Q: Which surface does the nanobody cover on this target, a tyrosine-protein phosphatase from Enterobacterales?

Target sequence: MINCRRVKCGNVSFFRTSLSYSSGKAFPTTLDVLVDFRGRTAAEALFPFAKNIVHMPMDTVGESYRRSLNPTIGELVEFYIEIVDKHRVEFSKLFGIVASTPVVGFGCYFGKDRTGIASYLLARKFNATIDNIILDYTRSEYELRKNIDLFSAHWLKRNISKENYMRRLICPTQAIQSLDHYLAQRYGGIDYYLDKQLIV

Starting nanobody: QVQLQESGGGLVQAGGSLRLSCAVSGISFIPPYMYWYRQAPGKQRELVAIIKIDGGTAYADSAKGRFTISRDNTKNTVYLQMDNLKPEDTAVYYCNAILKYRIYWGQGTQVTVSS

Predicted starting complex, target first:
Amino acid sequence: MINCRRVKCGNVSFFRTSLSYSSGKAFPTTLDVLVDFRGRTAAEALFPFAKNIVHMPMDTVGESYRRSLNPTIGELVEFYIEIVDKHRVEFSKLFGIVASTPVVGFGCYFGKDRTGIASYLLARKFNATIDNIILDYTRSEYELRKNIDLFSAHWLKRNISKENYMRRLICPTQAIQSLDHYLAQRYGGIDYYLDKQLIV
Amino acid sequence: QVQLQESGGGLVQAGGSLRLSCAVSGISFIPPYMYWYRQAPGKQRELVAIIKIDGGTAYADSAKGRFTISRDNTKNTVYLQMDNLKPEDTAVYYCNAILKYRIYWGQGTQVTVSS
């Protein structure tokens, strides 16, 4: 699996991964539950490493970022803001799944954006520092770029150069920092967002 | 054997109300989380509401302000009160739980909202 790793936060751990068709089917363990954040139009995929799959699309937002040929950090941050504003019930279910399930994994197409936000919220709930969260988030850019050639069918089909496609794989520290700042201003901070806007 | 049994669906005029119930049987404990989903014709199942054992709730935007999830832990039963119903609320409604690494679904109850 591409961009696949265990995240350990206090007494809780979970797996995060890319679910792209370019990701291999091998996984380091058997998952009790896999949560799939991919869009409602994504083809149903068989994941033999997962006992159960929970389909939890987060695809109703971020159109300007996803359709842009040259996405900016500002567009990426706006996409993240839309996710935390619009998908609070989905994140609440994710917390319930993690609480009820010993071996949990989750992913989206690249495992960087929707997956990165889910990982940020879970890790913060279990007292990871913002610096450690950002470090894990930025690792996704490295994992995806070193495997870039596995995505060649995807960027060729979209008539996008490899160089422009790689710009979509950025995981800038500013994305999580700006999201954290937004949660502070809009919701009184990530801890109040977790306690007041979600059930965790 | 864990079983989830929905009831209370039916045909209702737009603006009307229905109350759905989900009885949980086959376990001796109260599920920490219970969920309501719905599936409209030709659409994927979507999450509607969540209730935690302590009474904490969360709602999808489409349900917020109109639907109320509640539970009676003495009866191991979860409810969905649906008010100001719209034709867009027409769907099969499912109760859901995740317990001991397994996903449980009820059989579903049909809700039909006529204009």
């Amino acid at each position: 699996m591409i961009n696949c790793r265990r995240v350990k936060c206090g007494n809780v751990s979970f797996f995060r991964t890319s679910l792209s068709y370019s990701s291999g089917k091998a996984f380091p363990t058997t998952l009790d539950v896999l949560v799939d954040f991919r869009g409602r139009t994504a083809a149903e995929a068989l994941f033999p490493f997962a006992k159960n799959i929970v389909h939890m699309p987060m695809d109703t937002v971020g159109e300007s970022y996803r359709r842009s040929l040259n996405p900016t950090i500002g567009e990426l941050v706006e996409f993240y803001i839309e996710i935390v504003d619009k998908h609070r019930v989905e994140f609440s279910k994710l917390f319930g799944i993690v609480a009820s399930t010993p071996v949990v994994g989750f992913g989206c197409y690249f495992g960087k954006d929707r997956t990165g936000i889910a990982s940020y919220l879970l890790a913060r709930k279990f007292n990871a520092t913002i610096d450690n969260i950002i470090l894990d988030y930025t690792r996704s850019e490295y994992e995806l770029r070193k495997n870039i050639d596995l995505f060649s069918a995807h960027w060729l089909k979209r008539n996008i150069s490899k160089e422009n496609y790689m710009r979509r794989l950025i995981c800038p520290t500013q994305a999580i920092q700006s999201l954290d700042h937004y949660l502070a201003q809009r919701y009184g901070g990530i801890d109040y967002y977790l306690d007041k806007q979600l059930i965790v | 054997q864990v079983q989830l049994q929905e009831s209370g669906g039916g045909l209702v005029q737009a603006g009307g109300s229905l109350r759905l119930s989900c009885a949980v049987s086959g376990i001796s404990f109260i599920p920490p989380y219970m969920y309501w989903y719905r599936q409209a014709p030709g659409k994927q199942r979507e999450l509607v509401a969540i209730i935690k054992i302590d009474g904490g709730t969360a709602y999808a935007d489409s349900a917020k302000g109109r639907f109320t999830i509640s539970r009676d832990n003495t009866k191991n039963t979860v409810y969905l009160q649906m008010d100001n119903l719209k034709p867009e609320d027409t769907a099969v409604y499912y109760c859901n739980a995740i317990l001991k690494y397994r996903i449980y679904w009820g059989q579903g109850t049909q809700v039909t909202v006529s204009s």

A: It covers a helical stretch from Arg88 to Ser100, with Lys93 in the middle, plus a strand around Asn52, nearby loops and the tail at Ile199 and Val200. All structures here are computed predictions, and every effect comes from scoring their interfaces rather than from measurement.

Q: Call the best design at each point the parent sequence. What do the binder replacements Tyr33Phe and Ile103Met do?

A: Tyr33 in CDR1 rests on target Gly96, and Ile103 in CDR3 on target Asn52. The pair is expected to hurt, so the parent sequence stays. The mutant cannot be placed reliably, which leaves the cause open.

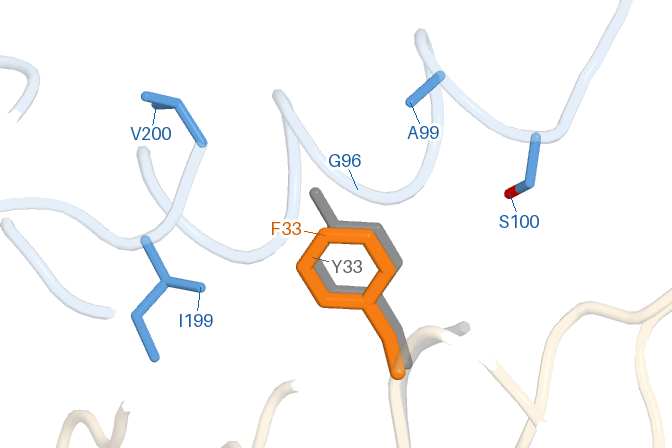
Tyr33Phe near target Gly96 and Ser100, with the old side chain gray, the new one orange and target residues blue. The close-ups each come from a single predicted structure, whose polar contacts are dashed; the discussion ignores those that don't recur across predictions.

Q: What about Tyr33Leu, Tyr35Glu, Gly56Trp and Tyr59Phe?

A: The CDR1 tyrosines 33 and 35 lie against target Gly96 and Lys93, while Gly56 and Tyr59 in CDR2 graze target Ile199 and Val89. This mutant is inferior by the score. Its position is uncertain, but losing both CDR1 rings may cost packing on the helix.

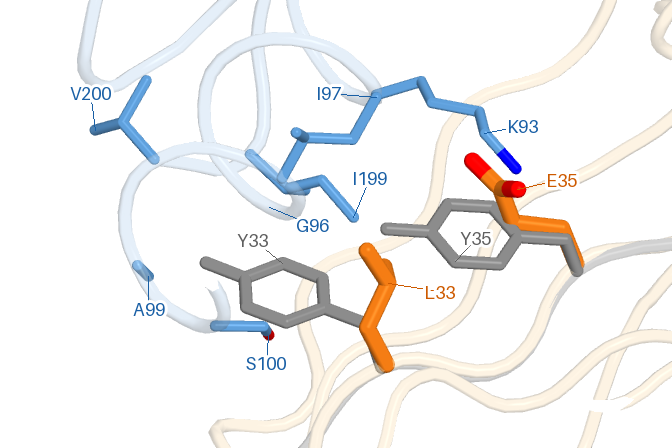
Tyr33Leu and Tyr35Glu, laid onto the parent's pose, near target Lys93 and Gly96.

Q: And Ile103Glu alone?

A: Ile103 sits against target Asn52. Predicted affinity increases greatly, and this becomes the parent sequence. Glu103 meets target Val54 and forms a salt bridge with target Lys93, although binder Tyr37 stops packing against that lysine. The likely gain is a negative partner for the lysine's positive charge, which neither isoleucine nor methionine can offer.

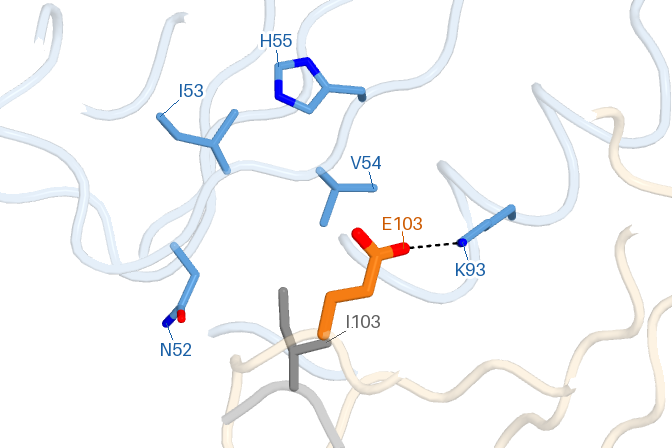
Ile103Glu with target Asn52, Val54 and Lys93.

Q: How do Ile98Leu and Arg102Lys fare?

A: In CDR3, Ile98 contacts target Ile97 and Arg102 just brushes target Asn52. Together the replacements are expected to help, and both are carried forward. The new residues keep the same partners, and framework Gln44 gains a hydrogen bond to target Asp59. A subtle improvement in fit is plausible, but neither replacement can be credited separately.

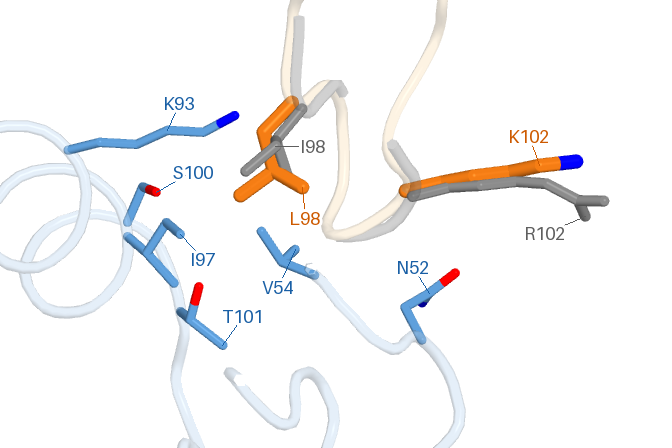
Ile98Leu and Arg102Lys with target Ile97 and Asn52.

Q: What happens with Tyr35Leu and Glu103Thr?

A: Both old residues engage target Lys93, Tyr35 through packing and Glu103 through its salt bridge. The mutant is predicted to destabilize the complex severely and is dropped. No dependable arrangement emerges, though a short, neutral threonine could not preserve the charge pair.

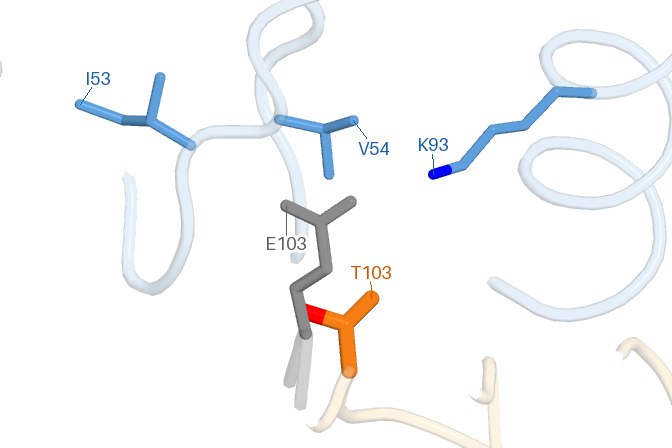
Glu103Thr, laid onto the parent's pose, near target Val54 and Lys93.

Q: Suppose the replacements are Tyr33Gln and Tyr35Ser?

A: The two rings cover target Gly96 and Lys93. Predicted affinity decreases sharply, so the tyrosines stay. The smaller polar side chains only skim the helix. Binder Leu47 picks up target Glu90, but binder Gln44 loses target Pro57 and Asp59. Poorer coverage of the helix probably contributes.

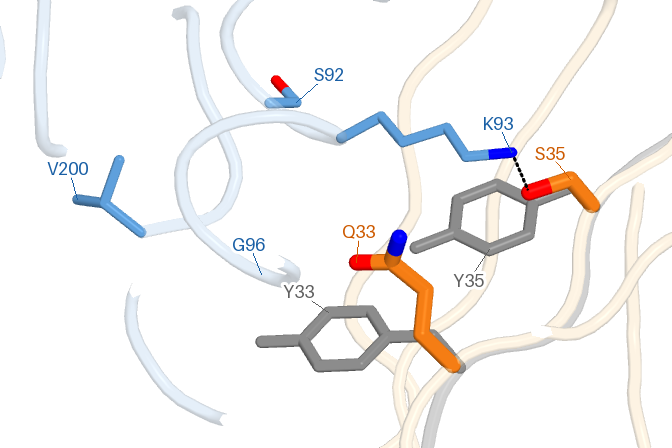
Tyr33Gln and Tyr35Ser with target Ser92, Lys93 and Gly96.

Q: What does Pro32Asn do?

A: Pro32 in CDR1 has no lasting contact with the target. The score is essentially unchanged, and the parent sequence keeps proline. Asparagine finds no steady partner either, which probably explains the indifference.

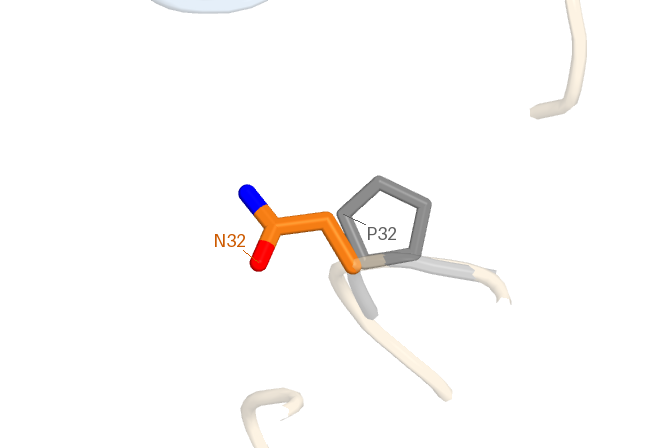
Pro32Asn, with no target residue near enough to draw.

Q: How about Tyr35Phe, Gly56Ser, Tyr59Phe and Tyr101Glu?

A: Tyr35 leans on target Lys93, and Gly56 and Tyr59 lightly touch target Ile199 and Val89. Tyr101 in CDR3 lies across target Asp32, Ser100, Thr101 and Pro102, with a backbone hydrogen bond to target Asn52. The mutant is far inferior by the score and is set aside. The first three positions keep their contacts. Glu101 keeps the backbone bond but loses target Ser100 and Thr101, and brings a negative charge close to target Asp32. Repulsion is a likely cause, though it is not isolated here.

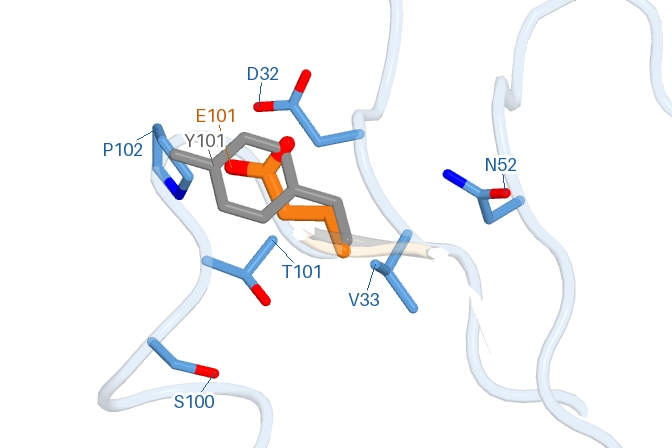
Tyr101Glu with target Asp32, Asn52 and Pro102.

Q: And Tyr33Arg, Tyr35Met, Gly56Ala and Lys102Phe?

A: The tyrosines sit on target Gly96 and Lys93, while Gly56 and Lys102 hardly reach target Ile199 and Asn52. This set is expected to hurt badly and is not kept. With no trustworthy placement, lost aromatic packing is only a guess at the reason.

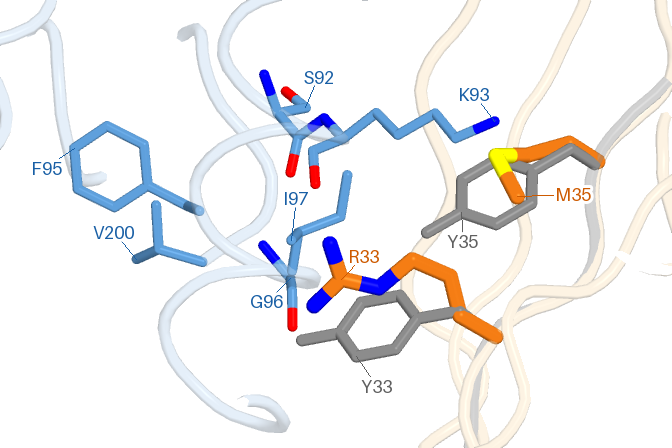
Tyr33Arg and Tyr35Met, laid onto the parent's pose, near target Lys93 and Gly96.

Q: What comes of Ile30Leu, Pro32Asn, Gly56Ser and Tyr101Lys?

A: Ile30 and Pro32 in CDR1 lack steady target contacts, Gly56 grazes target Ile199, and Tyr101 spans target Asp32 and Ser100 to Pro102. The mutant is predicted to stabilize the complex, and all four replacements enter the parent sequence. Lys101 forms a salt bridge with target Asp32, retaining contact with target Pro102 and the backbone bond to target Asn52. The other three gain no contacts, so the charge pair is the likeliest explanation. That also fits the earlier result with glutamate here.

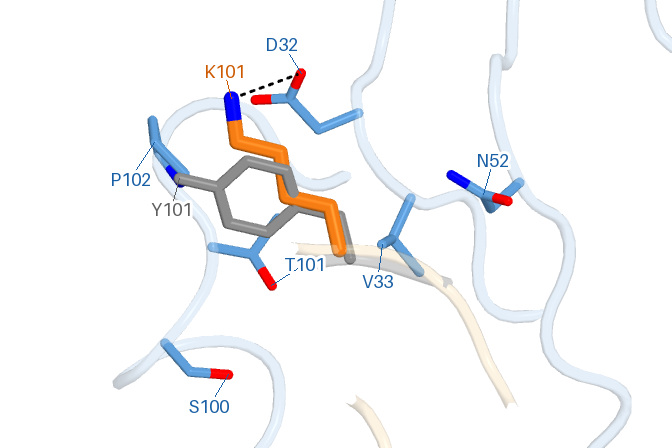
Tyr101Lys with target Asp32, Asn52 and Pro102.

Q: What if Lys101Tyr and Glu103Ile restore two starting residues?

A: Lys101 pairs with target Asp32, and Glu103 with target Lys93. Predicted affinity decreases steeply, and the charged residues stay. The mutant's placement is unresolved, but neither restored residue can form a salt bridge, which suggests that one or both bridges matter.

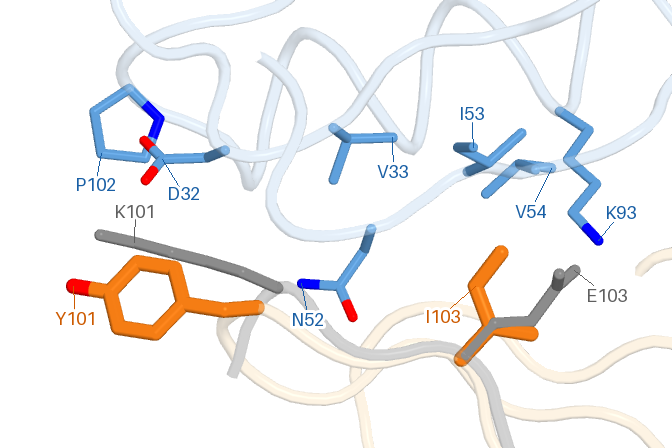
Lys101Tyr and Glu103Ile, laid onto the parent's pose, near target Asp32 and Lys93.

Q: How does a mutant with Tyr33His, Tyr35Gln, Ser56Tyr and Asn96Asp compare?

A: The tyrosines contact target Gly96 and Lys93, Ser56 brushes target Ile199, and Asn96 in CDR3 hydrogen-bonds to target Lys93. It is far inferior by the score and is discarded. Aspartate could in principle pair with the lysine, but no reliable structure shows whether it does or which replacement is responsible.

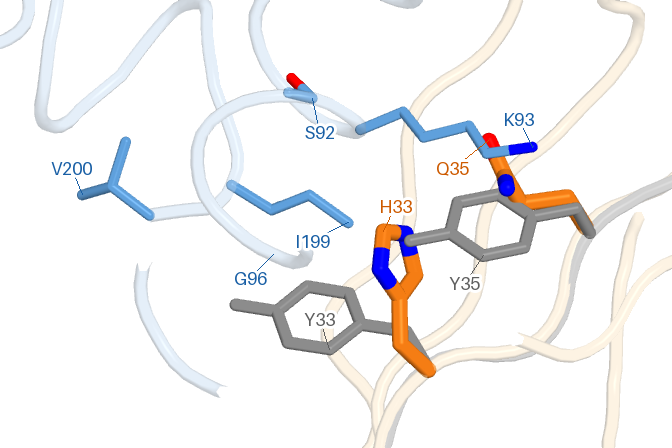
Tyr33His and Tyr35Gln, laid onto the parent's pose, near target Lys93 and Gly96.

Q: What about Tyr35Lys, Ile50Leu, Lys52Leu and Ser56Thr?

A: Tyr35 rests on target Lys93. In CDR2, Ile50 nestles among target Val89, Ser92, Lys93 and Ile199. Lys52 touches target Ile199 and hydrogen-bonds to the backbone of target Val200, while Ser56 skims target Ile199. The combination is predicted to destabilize the complex greatly, so the parent sequence stands. The geometry is uncertain, but a lysine at 35 might repel target Lys93, and a leucine side chain at 52 cannot donate a hydrogen bond.

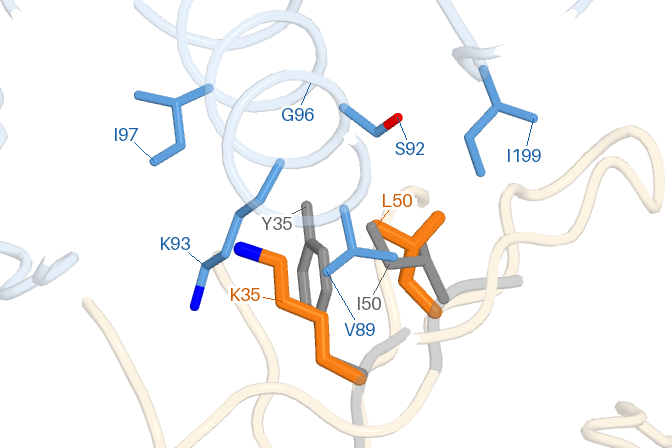
Ile50Leu and Tyr35Lys, laid onto the parent's pose, near target Val89, Lys93 and Ile199.

Q: And Ile50Leu with Thr57Val, Leu98Lys and Glu103Trp?

A: Ile50 touches both helix and tail, and Thr57 in CDR2 grazes target Ile199. Leu98 meets target Ile97, and Glu103 meets target Val54 and Lys93. These replacements are expected to hurt substantially, and none is kept. No clear binding mode appears. Losing the salt bridge and putting a charge beside hydrophobic target Ile97 are both plausible costs.

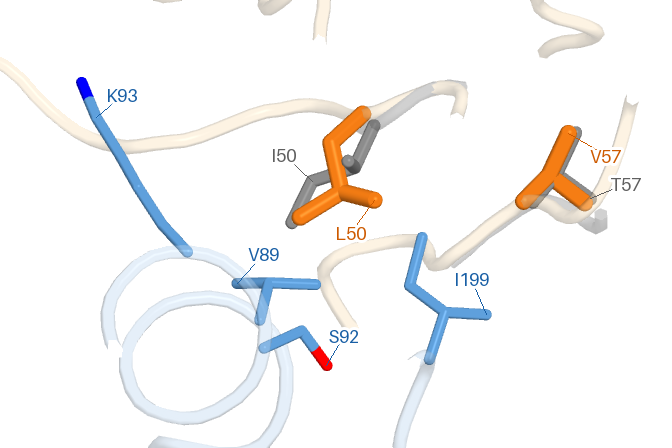
Ile50Leu and Thr57Val, laid onto the parent's pose, near target Val89 and Ile199.

Q: What do Lys101Arg and Glu103Tyr do?

A: The old residues form the salt bridges to target Asp32 and Lys93. There is a large decrease in predicted affinity, leaving the parent sequence in place. The new contacts cannot be assigned. Arginine preserves the positive charge while tyrosine gives up the negative one, so position 103 is the stronger suspect.

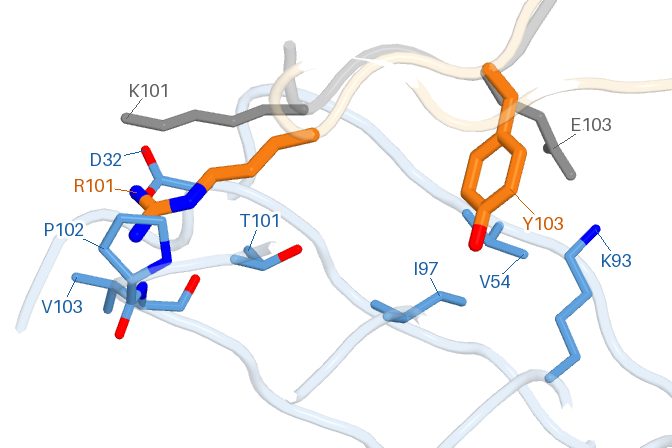
Glu103Tyr and Lys101Arg, laid onto the parent's pose, near target Lys93 and Asp32.

Q: How about Asn32Pro, Tyr33Lys, Leu98Ile and Lys101Tyr?

A: Binder Asn32 has no steady partner, while Tyr33, Leu98 and Lys101 contact target Gly96, Ile97 and Asp32, respectively. By the score this mutant is far inferior, and it is dropped. Lys33 hydrogen-bonds to the backbone of target Leu198, Ile98 touches target Val54 and Ile97, and Tyr101 lies on target Val33, Thr101 and Pro102. Binder Ile50 trades target Ser92 and Ile199 for Leu198. The interface seems to shift, and the new contacts apparently do not make up for lost packing and the missing bridge to target Asp32.

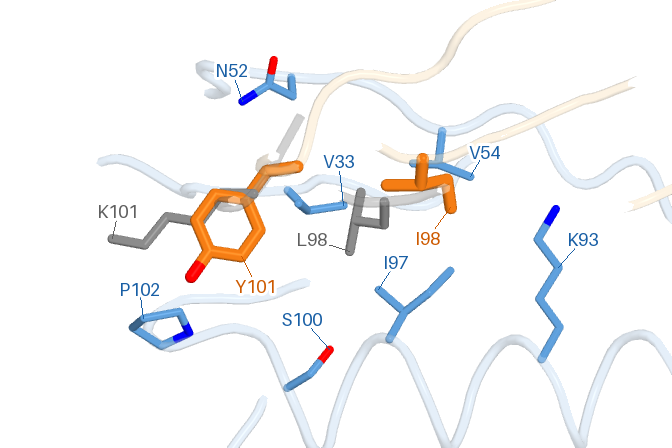
Lys101Tyr and Leu98Ile with target Val33, Val54, Ile97 and Pro102.

Q: What happens with Ser56Asn?

A: Ser56 only just reaches target Ile199. Predicted affinity stays about level, so serine remains. Asparagine sits more fully against that isoleucine, but the added contact seems to be worth little.

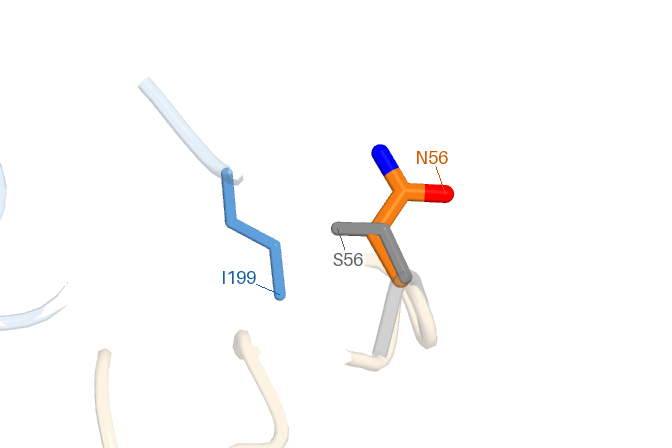
Ser56Asn with target Ile199.

Q: Which design is best overall?

A: The one carrying Ile30Leu, Pro32Asn, Gly56Ser, Ile98Leu, Tyr101Lys, Arg102Lys and Ile103Glu. It is far superior to the start by the score, and its interface is predicted with confidence.

Its sequence: QVQLQESGGGLVQAGGSLRLSCAVSGISFLPNYMYWYRQAPGKQRELVAIIKIDGSTAYADSAKGRFTISRDNTKNTVYLQMDNLKPEDTAVYYCNALLKKKEYWGQGTQVTVSS

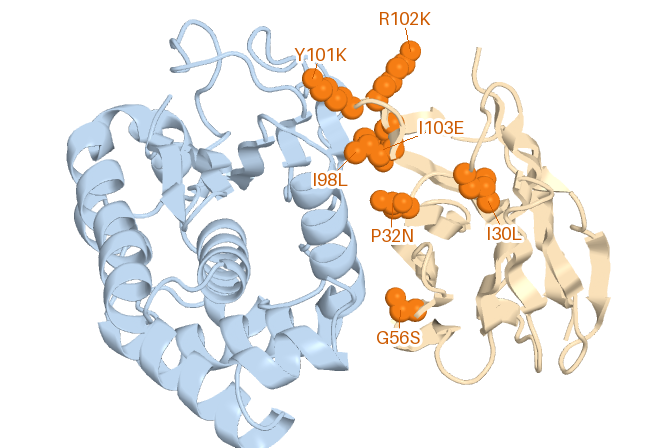
The whole final complex, with the target pale blue, the binder pale orange and side chains that differ from the start as orange spheres.

Q: What does this target want from a binder?

A: The predictions favor complementary charges in CDR3. The clearest case is glutamate at 103 facing target Lys93, supported by a single replacement. Lysine at 101 facing target Asp32 also appears favored, though that evidence comes from combined replacements.

Around those charges, the favored design has tyrosines at 33 and 35 against the helix, and hydrogen bonds from binder Tyr37 and Asn96 to target Lys93. Its hydrophobic Leu47 and Ile50 cover target Val89, and its Leu98 covers target Ile97. Binder Gln44, Lys52 and Asp61 add polar links to target Asp59, Val200 and Arg88. Binder positions 32 and 56 each accept asparagine with little effect.

The predictions argue against removing the negative charge at 103, putting an acid beside target Asp32, or replacing the tyrosines at 33 and 35. Every mutant lacking either tyrosine is inferior by the score, although neither is ever replaced alone.